# Refining a minibinder against a Flavobacterium PepSY-like protein

The target is a beta-lactamase-inhibitor-like PepSY-like domain-containing protein from Flavobacterium, possibly just one domain of it.

Target sequence: MKTTLKRTLLFVLFIYGFATQAQNDGASRIERNVPLVVIESFNAVFSAKDPVWFTRYQGKDNQELVYVAKFILGNRYCKSVYDFNGNQIVFAATVDYNELPEGARNYMKEMYPSFPIIEALMVTDNEKVVTYEIGIYIDNQYVVQVFSNDGDFIKNTKA

Starting minibinder, 65 residues: MSDLERVEEAKKKLRELFKEVDKTKLSEEDKEEVKRKIRVLLNVGAPDDLEVRVERIKKELEENS

Computed backbone of the complex, before any changes:
């Protein structure tokens, strides 16, 4: 029977192409001129959290400018990403090792046993899709491993 | 300096600042809040973030020394 396996493989390939990466901070710059509509959108949810604002380009051909608020919330370091109209695109928060899906932990132990995890994030996009991002340094280059909510490896990216 | 070296240096500074918190004139509640912030930042992997946060904490501790 060919339909179930083929559909699963096709979905995995599409998911690989569409995940928004929260740890793509290598091209980010500190931003001092954040649009008022973006600030207002942030403050409507996260008032008085003392964010540091950054910009970066993302998306097709790096043409999409986004604004990133980085702030402490409770025991987590958070990122909230907005387009220039103030629409939230992604929310990410740090997680502890034990909060990662078992599949992601096992993948890192098998594939990168000698590399300390630098940052681990739970990432929620604007369609409520959850992924996990695990960052490590390989030869002084920051590399991110992306996993589905179920802990299945999706892709490596370079930041 | 590489990004990895910047992250490691910033985290080294955060650990030193953690040791200085109890020496300040901050209230016990504010001392615990600064310590909590440092523990959160030790899980951060972005050098620019860490360097900004190091400077903000250092300034707060200096102002309350």
């Amino acid at each position: 029977m060919k339909t179930t396996l083929k559909r699963t493989l096709l979905f995995v390939l599409f998911i690989y192409g569409f995940a928004t990466q929260a740890q793509n901070d290598g091209a980010s710059r500190i931003e001092r001129n954040v649009p008022l509509v973006v600030i207002e959108s942030f403050n409507a949810v996260f008032s008085a959290k003392d964010p540091v604002w950054f910009t970066r380009y993302q998306g097709k051909d790096n043409q999409e400018l986004v604004y990133v608020a980085k702030f402490i919330l409770g025991n987590r370091y958070c990122k909230s990403v907005y387009d220039f109209n103030g629409n939230q695109i992604v929310f990410a928060a740090t997680v502890d090792y034990n909060e990662l899906p078992e599949g992601a932990r096992n993948y890192m132990k098998e594939m990168y046993p000698s590399f300390p995890i630098i940052e681990a994030l739970m990432v929620t996009d604007n369609e409520k899709v959850v992924t996990y991002e695990i960052g490590i340094y390989i030869d002084n280059q920051y590399v991110v491993q992306v996993f589905s909510n179920d802990g299945d490896f999706i892709k490596n990216t370079k930041a | 300096m590489s990004d990895l070296e910047r992250v490691e240096e910033a985290k080294k500074k955060l650990r030193e600042l953690f040791k200085e918190v109890d020496k300040t004139k901050l209230s016990e509640e504010d001392k615990e809040e600064v310590k909590r912030k440092i523990r959160v930042l030790l899980n951060v992997g972005a050098p620019d973030d860490l360097e900004v946060r190091v400077e903000r904490i250092k300034k707060e501790l200096e102002e309350n020394s």

The structures and binding outcomes here are all computer predictions, not measurements.

The binder lays its helices against the target's strands and adjoining loops. Val40 and Leu41 in helix 2 cover a patch formed by target Ile72 and Tyr77. In helix 3, Asp49 pairs with target Lys70, while Arg53 and Arg56 pair with target Asp50. The binder's N-terminus rests near target Tyr137 and Asn140.

Each mutant is built from, and compared with, the best design so far, called the parent sequence. Mutations always refer to the binder.

## 1. Positions 41 and 49

Changing leucine 41 to phenylalanine and aspartate 49 to glycine is predicted to destabilize the complex. Phe41 covers target Ile72 and Tyr77 as leucine does. Glycine, however, gives up Asp49's salt bridge to target Lys70 and hydrogen bond to Tyr77, and it tends to weaken helices. These losses are the likelier cause, even though binder Asp48 takes over the pairing with Lys70. The parent sequence stays.

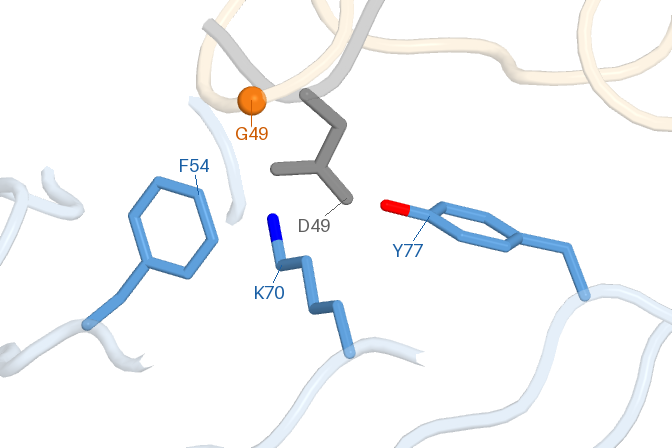
Aspartate 49 to glycine beside target Phe54, Lys70 and Tyr77, with the old side chain in gray, the new in orange and target residues in blue. Throughout, dashed lines are the polar contacts of just the one model drawn; only those that persist from model to model count as bonds in the text.

## 2. Positions 46 and 53

Changing alanine 46 to aspartate and arginine 53 to tryptophan seems to help predicted binding greatly. Arg53 bonds to target Asp50 and the Lys70 backbone. Tryptophan instead packs against target Val52, Ile72 and Tyr77 and hydrogen-bonds to that tyrosine. A broad ring with a polar NH plausibly suits this largely hydrophobic surface. Asp46, in the loop after helix 2, only grazes the target, but its share cannot be separated. Both mutations enter the parent sequence.

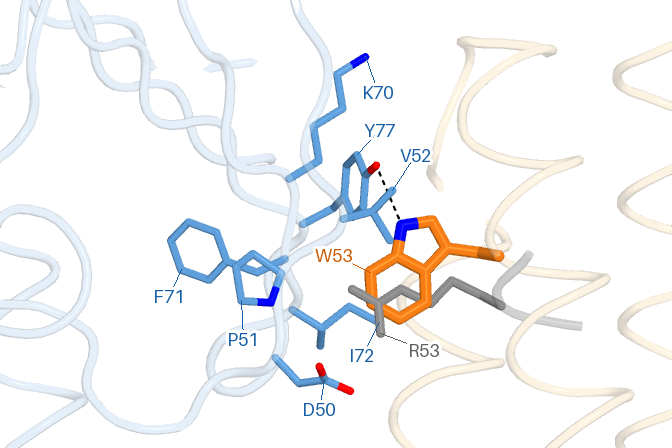
Arginine 53 to tryptophan among target Asp50, Val52, Lys70, Ile72 and Tyr77.

## 3. Positions 18 and 33

The mutant with phenylalanine 18 to tyrosine and glutamate 33 to aspartate is predicted to be affinity-enhancing. Neither position, in helices 1 and 2 respectively, has a lasting contact with the target before or after, so the interface does not explain the gain. Both mutations are carried forward.

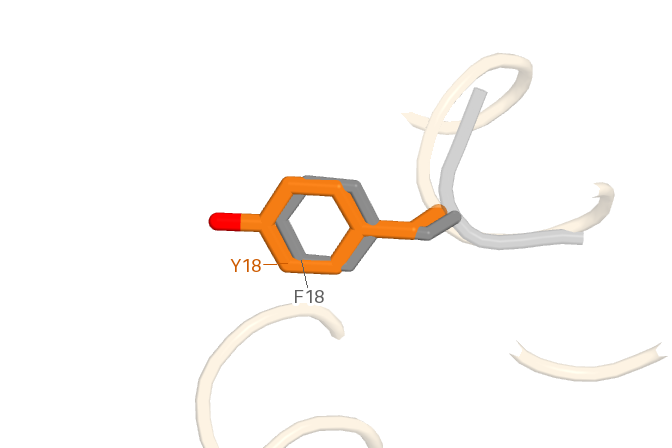
Phenylalanine 18 to tyrosine, with no target residue near enough to be drawn.

## 4. Positions 7 and 36

Valine 7 to glutamate, with arginine 36 to lysine, makes predicted binding weaker. Glu7 in helix 1 brings a charge to the edge of target Ile118 and Tyr137, nonpolar neighbors that may suit it poorly. Lys36 loses the arginine's hydrogen bond to the backbone of target Gly74. This pair alone cannot tell us which matters, and neither is kept.

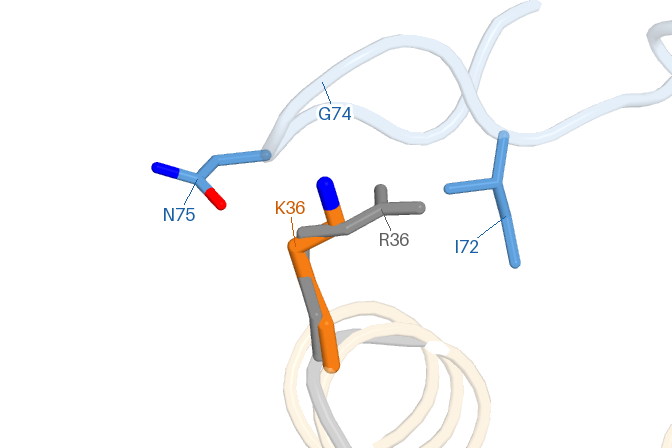
Arginine 36 to lysine near target Ile72, Gly74 and Asn75.

## 5. Positions 7 and 52

If valine 7 to alanine and valine 52 to alanine are engineered into the binder, the target is expected to find it a tighter partner. Position 7 still just brushes target Tyr137. Position 52 in helix 3 keeps its contact with target Ile30 and trades target Val52 for Phe54. Meanwhile, binder Asp3 leaves Tyr137 for target Gln141 and a backbone hydrogen bond with Asn140. Smaller, helix-friendly side chains may let the binder settle more closely. Both join the parent sequence.

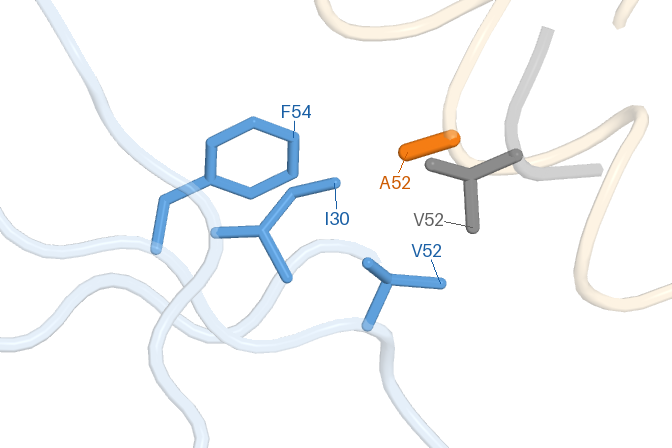
Valine 52 to alanine beside target Ile30, Val52 and Phe54.

## 6. Positions 40 and 46

With valine 40 to tyrosine and aspartate 46 to leucine, computed binding is sharply diminished. Tyr40 adds hydrogen bonds to target Thr94 and the backbones of Asn75 and Tyr77, and Leu46 lies against target Tyr142 as the aspartate does. Yet binder Asp3 loses its hold on target Asn140, Gln141 and Tyr142. Local gains may thus come at the expense of the fit elsewhere. The mutant is dropped.

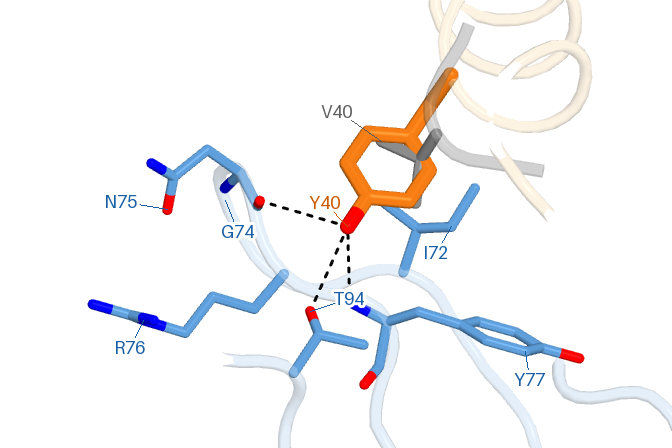
Valine 40 to tyrosine among target Ile72, Asn75, Arg76, Tyr77 and Thr94.

## 7. Positions 3 and 45

Changing aspartate 3 to glutamate and glycine 45 to serine destabilizes the modelled complex. The backbone of Gly45 hydrogen-bonds to target Glu119 and Tyr137, whereas serine bonds to Glu119 and Tyr142. Glu3 loses the aspartate's backbone bond with target Asn140 and salt bridge to Lys158, and binder Ser2 and Leu4 lose contacts too. A side chain at 45 may push the N-terminus off its site, although Glu3 could also be responsible. The parent sequence stands.

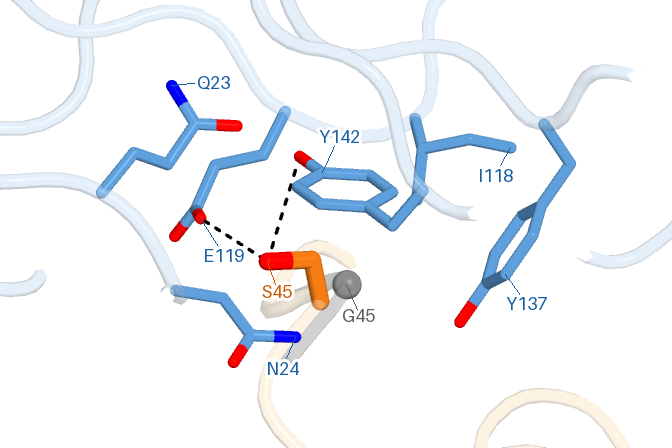
Glycine 45 to serine near target Glu119, Tyr137 and Tyr142.

## 8. Positions 41 and 45

Leucine 41 to isoleucine plus glycine 45 to tyrosine seems to hurt predicted binding badly. Ile41 retains target Ile72 and Tyr77. Tyr45 presses against target Glu119, Tyr137, Tyr142 and Ala159, but the binder shifts position and its N-terminus again loses contacts with Asn140. Taken with the serine mutant, this suggests that the loop has little room for a side chain at 45. Neither mutation is retained.

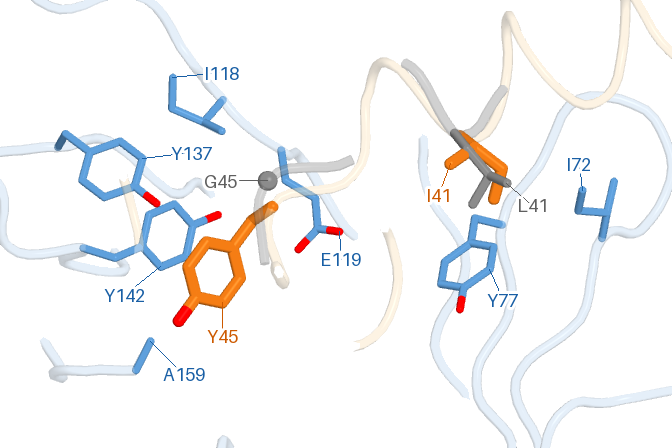
Glycine 45 to tyrosine and leucine 41 to isoleucine, with target Ile72, Tyr77, Glu119, Tyr137 and Tyr142.

## 9. Positions 37 and 46

The pairing of lysine 37 to isoleucine with aspartate 46 to asparagine is predicted to be strongly affinity-reducing. Position 37 still rests on target Ile72 and position 46 on target Tyr142, so the contacts offer no explanation. Both mutations remove a charge, and this is another steep loss involving Asp46, but neither is isolated. The parent sequence is kept.

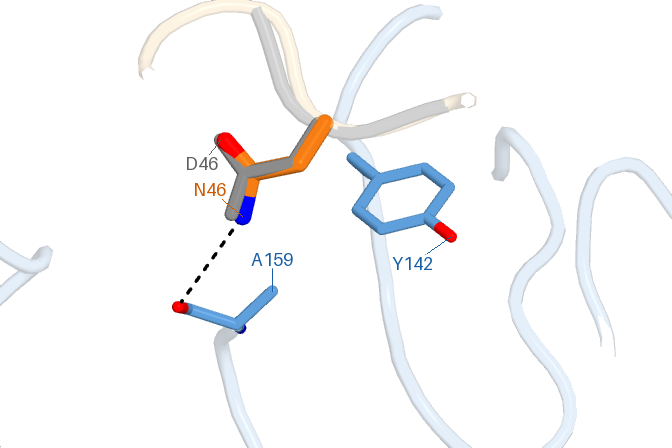
Aspartate 46 to asparagine beside target Tyr142 and Ala159.

## 10. Positions 36 and 43

Arginine 36 to leucine, with asparagine 43 to lysine, makes predicted binding essentially no different. Leucine cannot hydrogen-bond to the backbone of target Gly74, and Lys43, like the asparagine, only skims target Ile118 and Glu119. The Gly74 bond appears dispensable, which points toward Glu7 as the problem in mutant 4. The parent sequence remains in place.

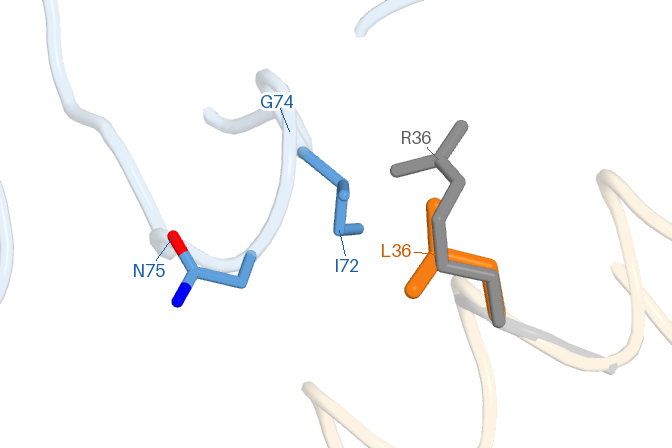
Arginine 36 to leucine near target Ile72, Gly74 and Asn75.

## 11. Positions 4 and 40

With leucine 4 to valine and valine 40 to tyrosine, the binder is predicted to be a much looser partner. Val4 preserves the contacts with target Tyr137 and Asn140. Tyr40 touches the same residues as valine, this time without extra hydrogen bonds, while binder Leu41 comes off target Tyr77 and Trp53 comes off Ile72. The large ring may be wedging its neighbors away from the patch. The mutant is set aside.

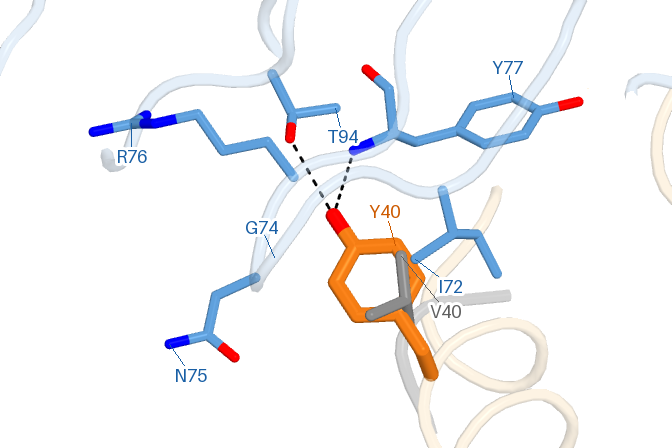
Valine 40 to tyrosine against target Ile72, Asn75 and Tyr77.

## 12. Positions 36 and 56

In the mutant with arginine 36 to alanine and arginine 56 to lysine, computed binding is roughly preserved. Ala36 has no persistent contact, further evidence that this position contributes little. Lys56 in helix 3 gives up backbone hydrogen bonds to target Asp50 and Pro51, but keeps the Asp50 salt bridge and the packing against target Val52. A long, positive side chain seems sufficient there. The parent sequence is unchanged.

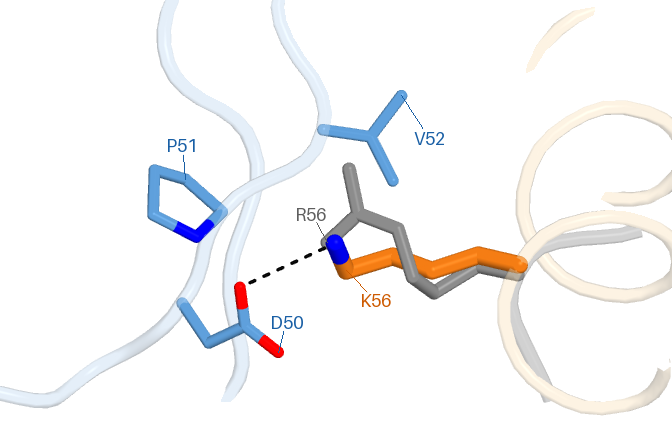
Arginine 56 to lysine beside target Asp50, Pro51 and Val52.

## 13. Positions 3 and 4

Changing aspartate 3 to glutamate and leucine 4 to phenylalanine leaves the complex about as stable in the prediction. Glu3 now keeps the bonds to target Asn140, Tyr142 and Lys158, and Phe4 takes leucine's place against target Tyr137 and Asn140. Since glutamate can fit at 3, Ser45 becomes the likelier source of the loss in mutant 7. Neither mutation is adopted.

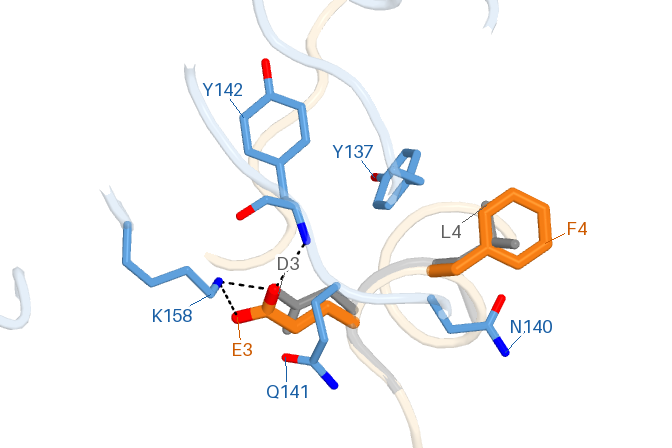
Aspartate 3 to glutamate and leucine 4 to phenylalanine, with target Tyr137, Asn140, Gln141, Tyr142 and Lys158.

## 14. Positions 3 and 49

Aspartate 3 to methionine plus aspartate 49 to asparagine appears to hurt predicted binding severely. Met3 loses the whole network from target Asn140 to Tyr142, along with the Lys158 salt bridge. Asn49 still hydrogen-bonds to target Tyr77 but cannot form the aspartate's salt bridges with Lys70 and Lys79. Binder Asp46 picks up Lys70, apparently without compensating. Either lost charge could be costly, and the parent sequence stays.

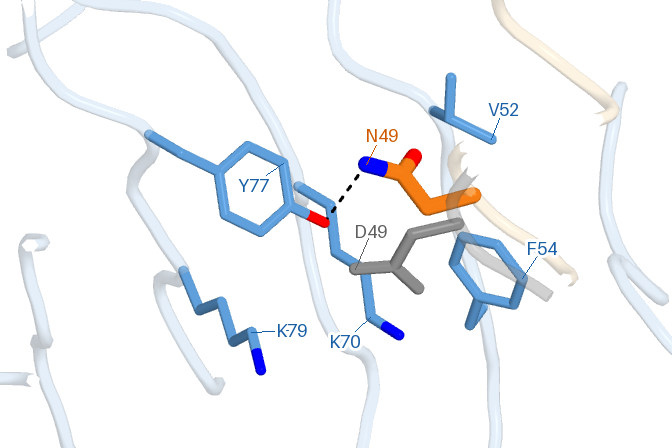
Aspartate 49 to asparagine near target Lys70, Tyr77 and Lys79.

## 15. Positions 40 and 56

Valine 40 to methionine, combined with arginine 56 to tyrosine, is computed to be strongly affinity-reducing. Met40 reaches target Arg76, but binder Leu41 lifts off target Ile72 and Tyr77, and Trp53 loses Ile72. This echoes mutant 11 and again suggests crowding at 40. Tyr56 also forfeits the salt bridge to target Asp50, so the cost may be shared. Both are discarded.

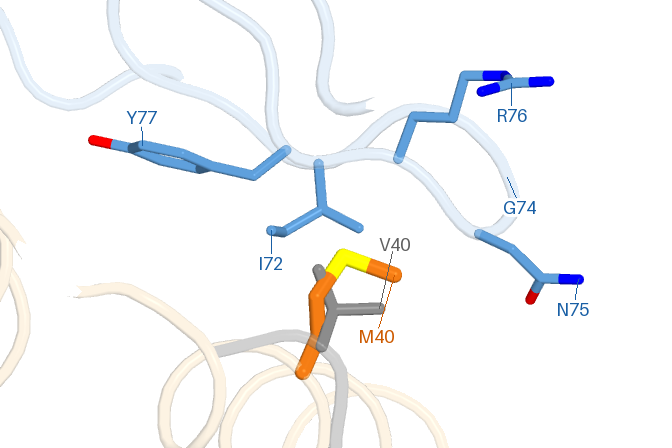
Valine 40 to methionine among target Ile72, Asn75, Arg76 and Tyr77.

## 16. Positions 37 and 41

Lysine 37 to arginine, with leucine 41 to glutamate, makes predicted binding far weaker. Arg37 stays on target Ile72 and gains a salt bridge to target Asp50. Glu41, however, disengages from Ile72 and Tyr77, and binder Asp49 loses its hydrogen bond to that tyrosine. A carboxylate is costly to bury on a hydrophobic patch, which probably outweighs the new ion pair. The parent sequence is retained.

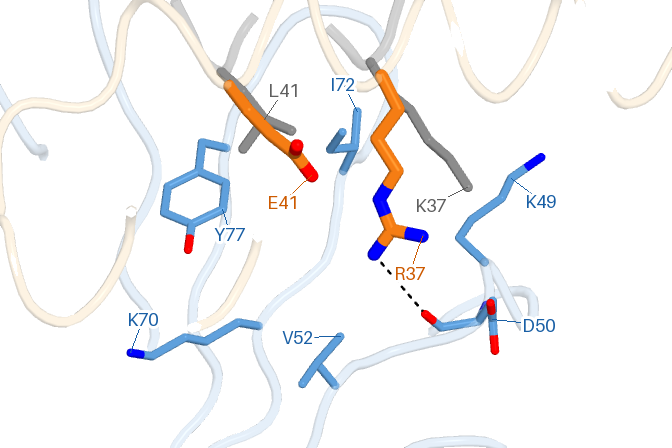
Lysine 37 to arginine and leucine 41 to glutamate, with target Asp50, Lys70, Ile72 and Tyr77.

## 17. Positions 41 and 49

Given leucine 41 to valine and aspartate 49 to glutamate, the target is expected to find the binder a nearly unchanged partner. Val41 has only a faint contact with target Ile72 but remains nonpolar. Glu49 keeps the salt bridges to target Lys70 and Lys79 and the hydrogen bond to Tyr77. It adds packing on target Phe54, though it also nears the like-charged Glu119. Chemical character may matter more than exact size at these positions. The parent sequence stays.

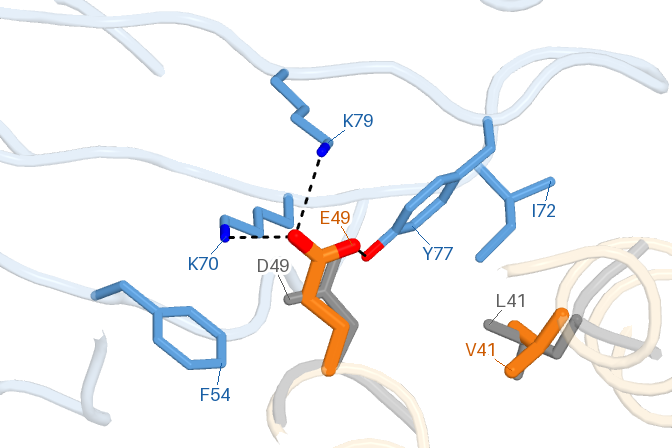
Aspartate 49 to glutamate and leucine 41 to valine, with target Phe54, Lys70, Ile72, Tyr77 and Lys79.

## The best design

Mutant 5 is the best overall, with a confidently modelled interface and far better predicted binding than the start. It carries Ala7, Tyr18, Asp33, Asp46, Ala52 and Trp53.

Final sequence: MSDLERAEEAKKKLRELYKEVDKTKLSEEDKEDVKRKIRVLLNVGDPDDLEAWVERIKKELEENS

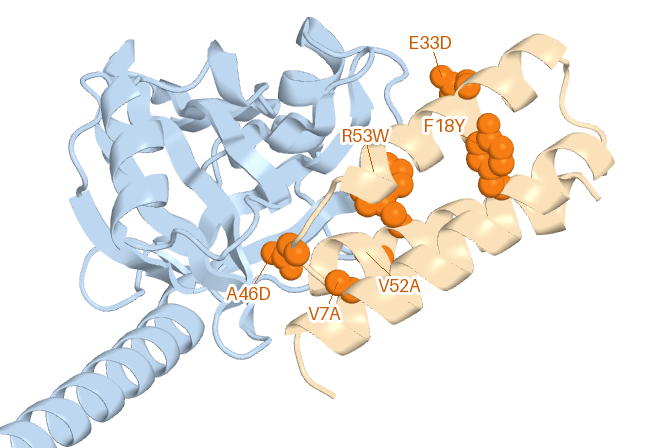
The final complex, with the target in pale blue, the binder in pale orange and side chains that differ from the start as orange spheres.

## What this target wants

Because the mutations came in pairs, these preferences are inferences. The predictions favor covering target Ile72 and Tyr77 with tryptophan at binder position 53, a compact valine at 40 and a nonpolar residue such as leucine at 41. Around that center, they favor complementary charges: an acid at 49 for target Lys70 and Lys79, an acid at 3 for target Lys158, and arginine or lysine at 56 for target Asp50.

In the binder's loop, the predictions favor glycine at 45 and aspartate at 46, which go together with an N-terminus seated along target Asn140 to Tyr142. Alanine appears to suit 7 and 52, while 36 tolerates varied side chains. They argue against bulk at 40, a side chain at 45, an acid at 7 or 41, and neutralizing the paired charges, even when a replacement gains contacts of its own.